Engineer: The target is [ribosomal protein bS18]-alanine N-acetyltransferase from Zooshikellaceae.

Target sequence: MTINNLDAVLSNEMEAYSHPWSKGIFLDCLQSGYHCNVLYTQEKAVGHSVLMTVVDEAHLLNITIAPCFQGQGLGCYLLDVLIEHAKHLNATTMFLEVRESNHTAIALYQRAGFNEVGIRKNYYPLAKGRENAVLMALPLTSGG

Starting minibinder: RIYSREVELPGGERFTFEFGSSLSSEAAAFRAVERRFRDSPDWPRVRDAFKELAREFLREELR

Modelled complex:
């Protein structure tokens, strides 16, 4: 991810979410040295991710596949790449948060070996009210 | 908003680190703490305190 492809990232982000990240959040991630990636098919940006590490913890802050490219296994592919990247960064655990209603993403994370480790009440905004986040964790060193 | 933590070091010295609500503020604070303590016997205590505060920060600022 660079300033040159950020507009394509923002277009995909806005199409994928009711409450997308702002351009400012992505710029802050880049300036902070977070691992910001763009997934391409041919010359089209079809997904993006933001991964950061604190000591031995990896935090998957954003993983997105453009809506018109969903359902093709690209989410699983990008997640597997991020898991391997976190291992190369010497992380021992990967964490993420996901909307409680996002059953497709939760199922994807469970198949990758993530387990629920907590709930953040009223974390995510809705049109009316707020929704819980499920906190999930993946051990990176067990069986590894 | 300011995220702050005080850590008592084994010698009785108190060390405080803090950062603002921006991701760049958190990242800069981590680099400064790591540079100071990475080769110190105090590093495990300081790093664990930073991890706890960073988790709080991420939960509050990035949804």
């Amino acid at each position: 991810m660079t300033i040159n492809n950020l507009d394509a990232v923002l277009s995909n982000e806005m199409e994928a979410y009711s409450h997308p990240w702002s351009k400012g959040i992505f710029l802050d991630c880049l300036q902070s040295g977070y691992h910001c990636n763009v997934l391409y098919t041919q010359e089209k940006a079809v997904g993006h991710s933001v991964l950061m590490t604190v000591v031995d913890e990896a935090h998957l802050l954003n993983i997105t596949i453009a809506p018109c490219f969903q359902g093709q296994g690209l989410g699983c592919y990008l997640l597997d790449v991020l898991i391997e990247h976190a291992k190369h960064l010497n992380a021992t655990t990967m964490f993420l948060e996901v909307r409680e209603s996002n059953h497709t993403a939760i199922a994807l994370y469970q198949r990758a070996g993530f387990n629920e480790v907590g709930i953040r009440k009223n974390y995510y905004p809705l049109a009316k009210g707020r929704e819980n986040a499920v906190l999930m964790a993946l051990p990176l060193t067990s069986g590894g | 908003r300011i995220y702050s933590r005080e850590v008592e070091l084994p010698g009785g010295e108190r060390f405080t680190f803090e950062f603002g609500s921006s991701l760049s503020s958190e990242a800069a604070a981590f680099r400064a703490v790591e540079r100071r303590f990475r080769d110190s016997p105090d590093w495990p205590r300081v790093r664990d305190a930073f991890k706890e505060l960073a988790r709080e920060f991420l939960r509050e600022e990035l949804r």

Analyst: All structures and binding effects here are model predictions, not experimental findings.

Engineer: Explain what tyrosine in place of the binder's Phe57 does to binding.

Analyst: The starting binder has no reliable pose, so Phe57 has no assignable contacts. The change impairs predicted binding. The variant is also unsettled, leaving no structural explanation.

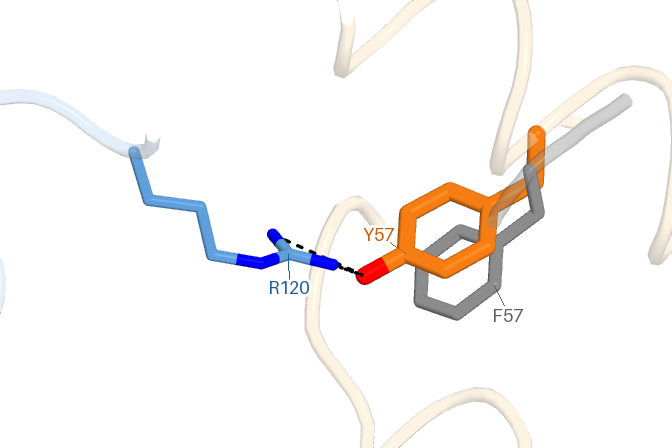
Tyrosine in place of Phe57 near target Arg120, with the parent overlaid on the variant's pose, the old side chain gray, the new orange and target residues blue. Here and below, any dashes link polar atoms that lie close in one sampled model; only those that persist from model to model count as bonds in the text.

Engineer: Are tryptophan in place of binder Arg31, tyrosine in place of Ala54, leucine in place of Arg59 and phenylalanine in place of Arg63 bad news?

Analyst: Yes, predicted binding suffers. Neither sequence docks convincingly, and no single change can be blamed.

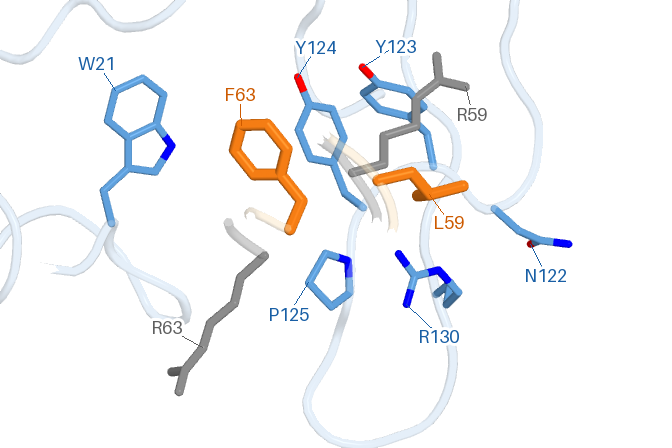
Phenylalanine in place of Arg63 and leucine in place of Arg59, near target Trp21, Tyr123 and Arg130.

Engineer: Is binding lower or higher with just arginine in place of binder Ala54?

Analyst: Lower, by prediction. There are still no dependable contacts to say why.

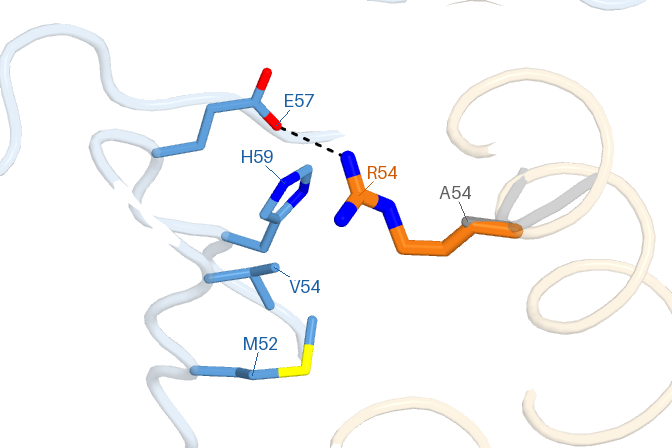
Arginine in place of Ala54, near target Met52, Val54, Glu57 and His59.

Engineer: What is the expected effect of phenylalanine in place of binder Ala27?

Analyst: It is expected to diminish binding. The pose stays uncertain, and the starting design remains the parent sequence.

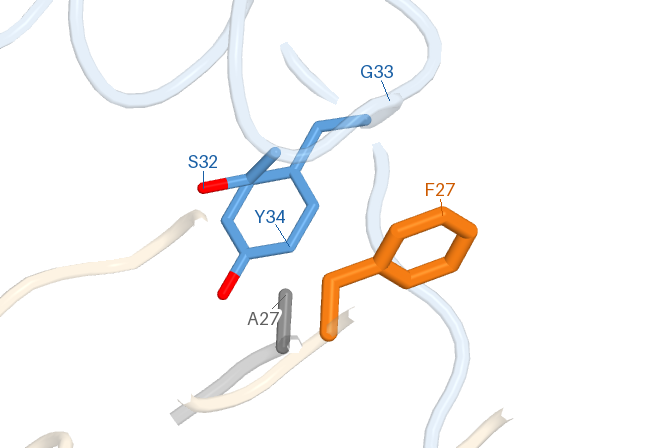
Phenylalanine in place of Ala27, near target Ser32, Gly33 and Tyr34.

Engineer: Explain what glutamine in place of Phe30, in the binder's first helix, does.

Analyst: It enhances predicted binding and is carried forward. A defined pose appears, with Gln30 hydrogen-bonding to the backbone of target Thr53 and Val55 and resting against Val54. Its amide probably positions the helix through bonds a phenyl ring cannot make.

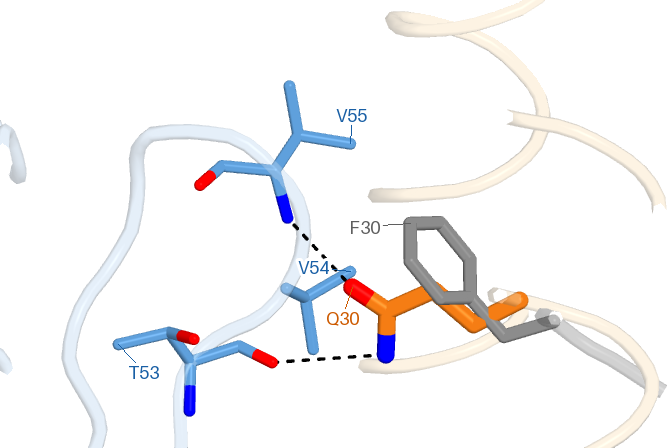
Glutamine in place of Phe30, near target Thr53, Val54 and Val55.

Engineer: Is alanine in place of Arg59, in the binder's second helix, bad news?

Analyst: Arg59 lies against target Arg120 and Tyr123. Replacing it is good news: predicted binding rises, and the change stays. Ala59 still touches Arg120, and its backbone hydrogen-bonds to Tyr123. Removing repulsion between the arginines is the likely benefit.

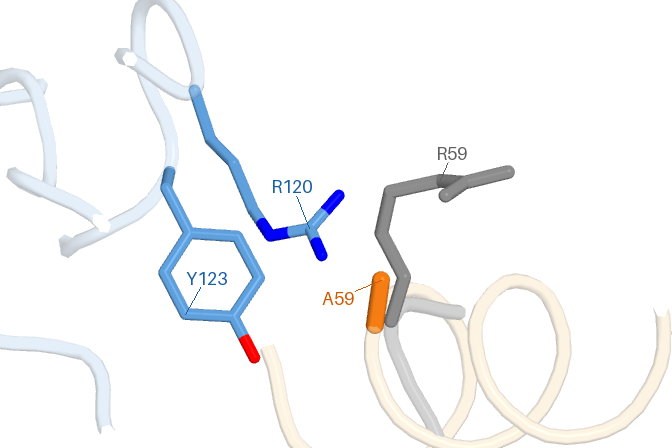
Alanine in place of Arg59, near target Arg120 and Tyr123.

Engineer: Is binding lower or higher with leucine in place of binder Gln30, glutamine in place of both Arg31 and Lys51, and histidine in place of Leu62?

Analyst: Gln30 holds the target backbone, and Arg31 has no steady partner. Lys51 pairs with target Asp56 and touches Val55 and Glu57, while Leu62 meets target Leu61. Predicted binding is far lower, with no reliable pose. Losing the hydrogen bonds and salt bridge could explain that, though no change is isolated.

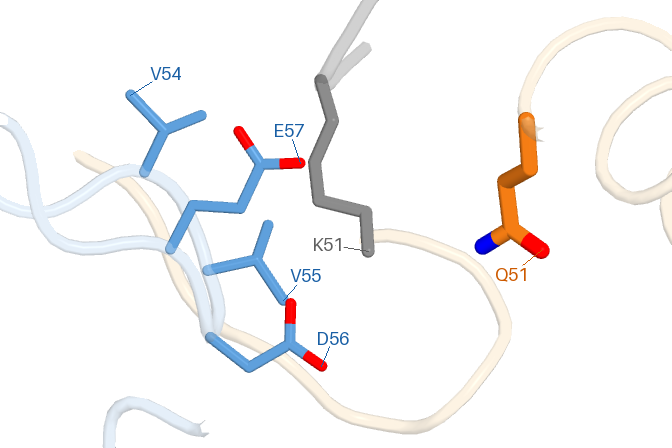
Glutamine in place of Lys51, overlaid on the parent's pose near target Val55, Asp56 and Glu57.

Engineer: What should I expect from arginine in place of Ser22, in a binder loop?

Analyst: Ser22 has no lasting target contact. The change is expected to diminish binding greatly. The pose becomes uncertain, which the contacts do not explain.

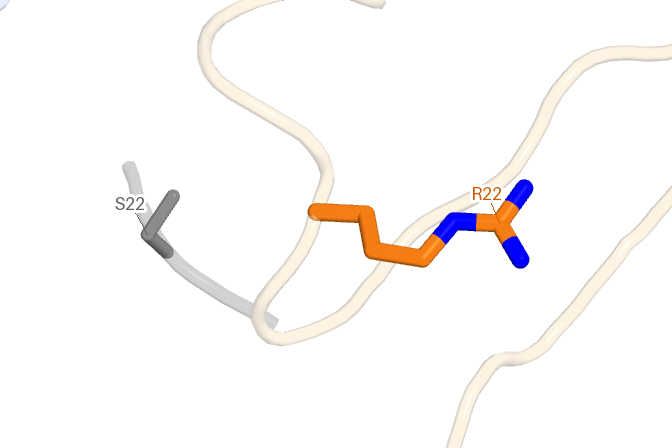
Arginine in place of Ser22, overlaid on the parent's pose.

Engineer: Explain what arginine in place of binder Ser22 does alongside phenylalanine in place of Leu23, alanine in place of Ser25 and lysine in place of Arg47.

Analyst: Leu23 touches target Asp28, Cys29 and Tyr34, Arg47 touches target Val55, and neither serine has a steady partner. The combination enhances predicted binding and becomes the parent sequence.

Arg22 forms a salt bridge with target Asp28 and a hydrogen bond with Gln31. Phe23 and Lys47 keep their predecessors' contacts, Ala25 stays uninvolved, and binder Phe23 and Ser24 gain hydrogen bonds to Asp28. Since Arg22 alone scores against the design, its companions may seat this region so that it can reach the acid.

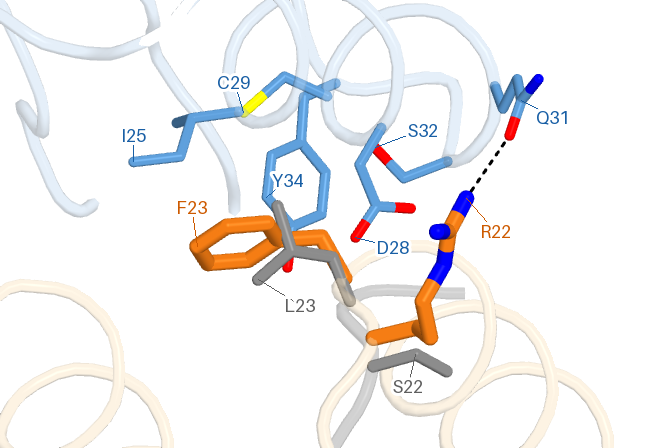
Phenylalanine in place of Leu23 and arginine in place of Ser22, near target Asp28, Gln31 and Tyr34.

Engineer: Are glutamine in place of binder Glu26, valine in place of Leu58 and phenylalanine in place of Ala59 bad news?

Analyst: Glu26 hydrogen-bonds to target Tyr34, Leu58 nestles against target Met52, His59 and Leu61, and Ala59's backbone bonds to target Tyr123. Yes, predicted binding suffers. Gln26 and Phe59 keep those bonds and add contact with target Met52 and Arg120, respectively, but Val58 misses His59. Valine may be too short, although binder Gln30 and Lys51 also lose contacts.

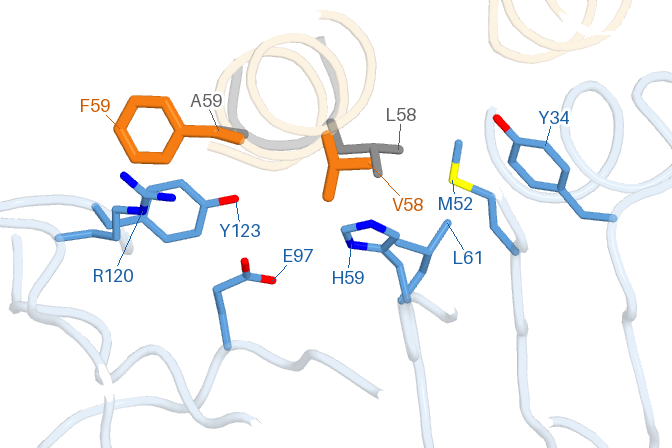
Valine in place of Leu58 and phenylalanine in place of Ala59, near target Met52, His59, Leu61 and Arg120.

Engineer: Is binding lower or higher with proline in place of binder Ser24, histidine in place of Arg55 and glutamate in place of Arg63?

Analyst: Ser24 hydrogen-bonds to target Asp28, Arg55 pairs with target Glu57, and Arg63 bonds to the backbone of target Asn122, near Arg130. Modelled binding is far lower, and no dependable pose remains. Proline lacks serine's hydroxyl and backbone NH, and histidine is short and mostly neutral, so lost polar links are a plausible cause.

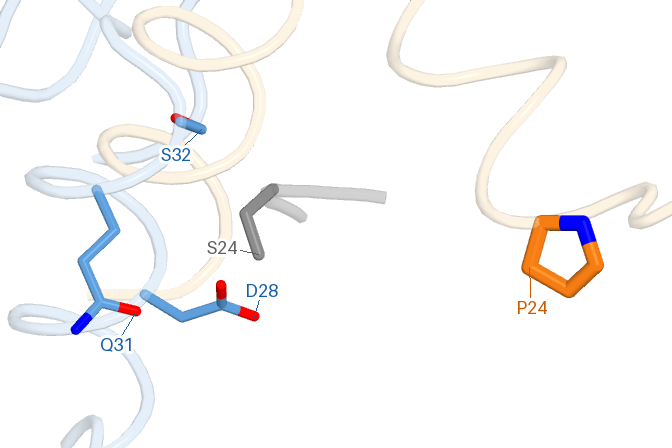
Proline in place of Ser24, overlaid on the parent's pose near target Asp28, Gln31 and Ser32.

Engineer: What is the expected effect of leucine in place of both binder Pro10 and Glu26, with tyrosine in place of Phe15?

Analyst: Only Glu26 engages the target, at Tyr34. This variant is expected to enhance binding and becomes the parent sequence. Leu26 only grazes target Tyr34 and Met52, while Leu10 and Tyr15 make no steady contact. Binder Phe23 now reaches target Leu61, and the backbones of Phe23 and Ser24 bond to target Ser32. The helix may sit better, but which change is responsible is unclear.

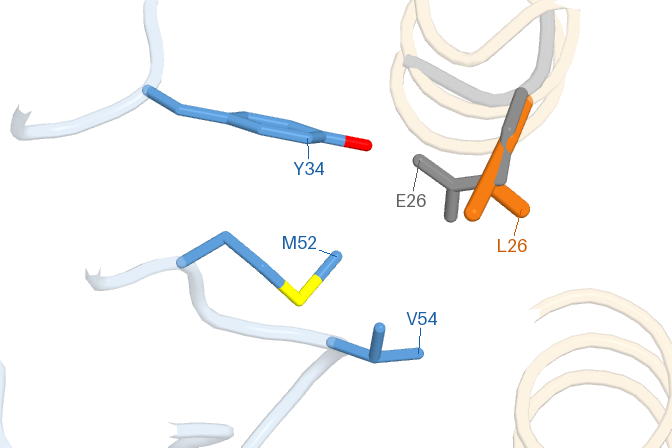
Leucine in place of Glu26, near target Tyr34, Met52 and Val54.

Engineer: Explain what glycine in place of binder Ser24, leucine in place of Arg55 and methionine in place of Ala59 do.

Analyst: Their respective target partners are Asp28 and Ser32; Glu57; and Arg120 and Tyr123. The changes impair predicted binding. Gly24 keeps only the backbone bonds, and Leu55 gives up the salt bridge, merely brushing target His59 and Glu97. Met59 adds contact with Glu97 and binder Lys51 pairs with Glu57, apparently too little compensation.

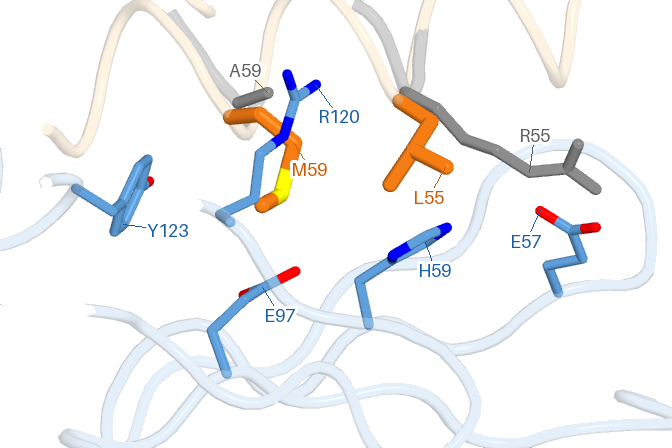
Methionine in place of Ala59 and leucine in place of Arg55, near target Glu57, Glu97 and Arg120.

Engineer: Are histidine in place of binder Ser24, phenylalanine in place of Leu26 and tyrosine in place of Glu34 bad news?

Analyst: Ser24 bonds to target Asp28 and Ser32, Leu26 skims target Tyr34 and Met52, and Glu34 skims target Val55. Yes, predicted binding suffers badly. His24 keeps the bonds, Phe26 meets target Met52 and Val54, and the new tyrosine bonds to Val55's backbone. Binder Gln30 loses its contact with Val54, perhaps through crowding, but the contacts hardly explain so large a drop.

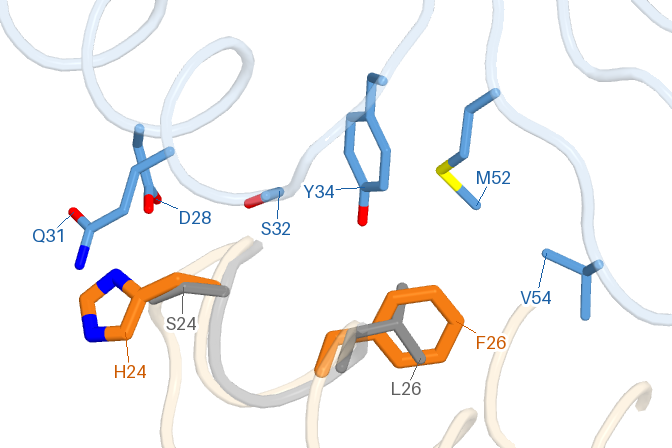
Histidine in place of Ser24 and phenylalanine in place of Leu26, near target Asp28, Ser32, Met52 and Val54.

Engineer: Is binding lower or higher with arginine in place of binder Phe23?

Analyst: Phe23 lies against target Asp28, Cys29, Tyr34 and Leu61, with backbone bonds to Asp28 and Ser32. Predicted binding is far lower. Arg23 gains a salt bridge to Asp28 but loses Cys29, Leu61 and those bonds, and binder Ser24 stops bonding to Asp28. This largely nonpolar patch probably suits a charge poorly.

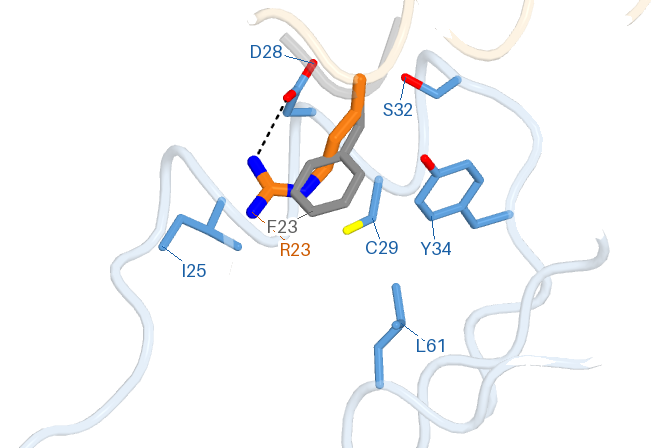
Arginine in place of Phe23, near target Asp28, Cys29, Tyr34 and Leu61.

Engineer: What is the expected effect of valine in place of binder Phe23, on that same patch?

Analyst: It is expected to diminish binding, though less than arginine. Val23 retains target Asp28, Cys29 and Tyr34 but loses Leu61 and the backbone bonds, and binder Ser24 again releases Asp28. Size seems to matter as well as nonpolar character.

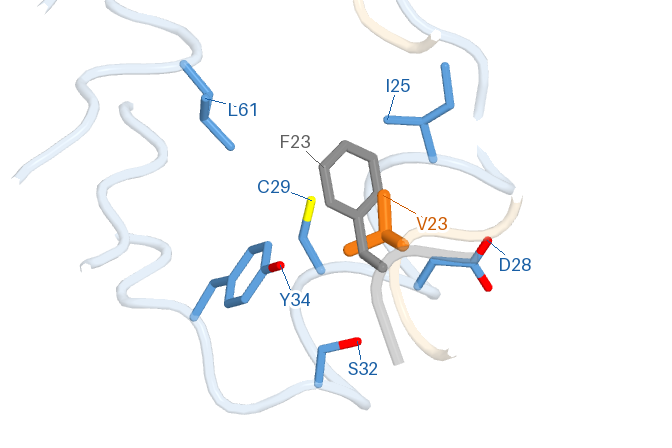
Valine in place of Phe23, near target Asp28, Cys29, Tyr34 and Leu61.

Engineer: Which design is best overall?

Analyst: The current parent sequence, predicted to bind far better than the start, with a confidently modelled interface. It carries Leu10, Tyr15, Arg22, Phe23, Ala25, Leu26, Gln30, Lys47 and Ala59.

Final sequence: RIYSREVELLGGERYTFEFGSRFSALAAAQRAVERRFRDSPDWPRVKDAFKELAREFLAEELR

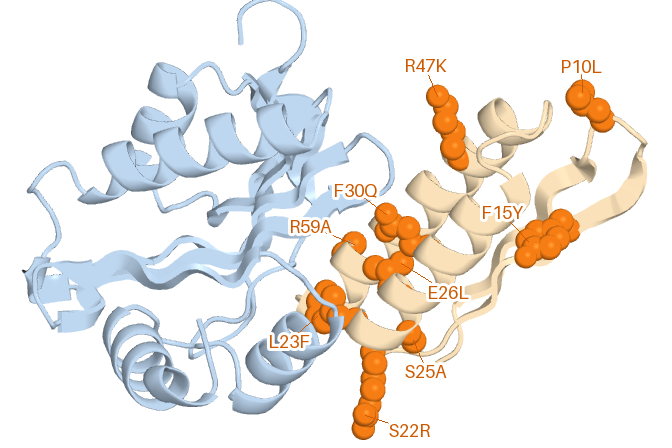
The final complex, with the target pale blue, the binder pale orange and side chains that differ from the start as orange spheres.

Engineer: What does this target want from a binder?

Analyst: In the binder's first helix, the predictions favor a large nonpolar residue like Phe23 against target Cys29, Tyr34 and Leu61, and an amide like Gln30 for the backbone of target Thr53. In the second, they favor small, neutral Ala59 beside target Arg120. Single changes support these choices.

Contacts and combined changes suggest, less firmly, keeping Ser24's hydroxyl for target Asp28, positive Lys51 and Arg55 for target Asp56 and Glu57, and nonpolar Leu58 and Leu62 around target Leu61. Binder Trp43, Lys47, Phe50 and Ala54 cover target Val54 and Val55.

The predictions disfavor arginine at binder position 23 or 59, valine at 23, and combinations that strip away the polar links or add bulky rings along the first helix, even when new contacts appear.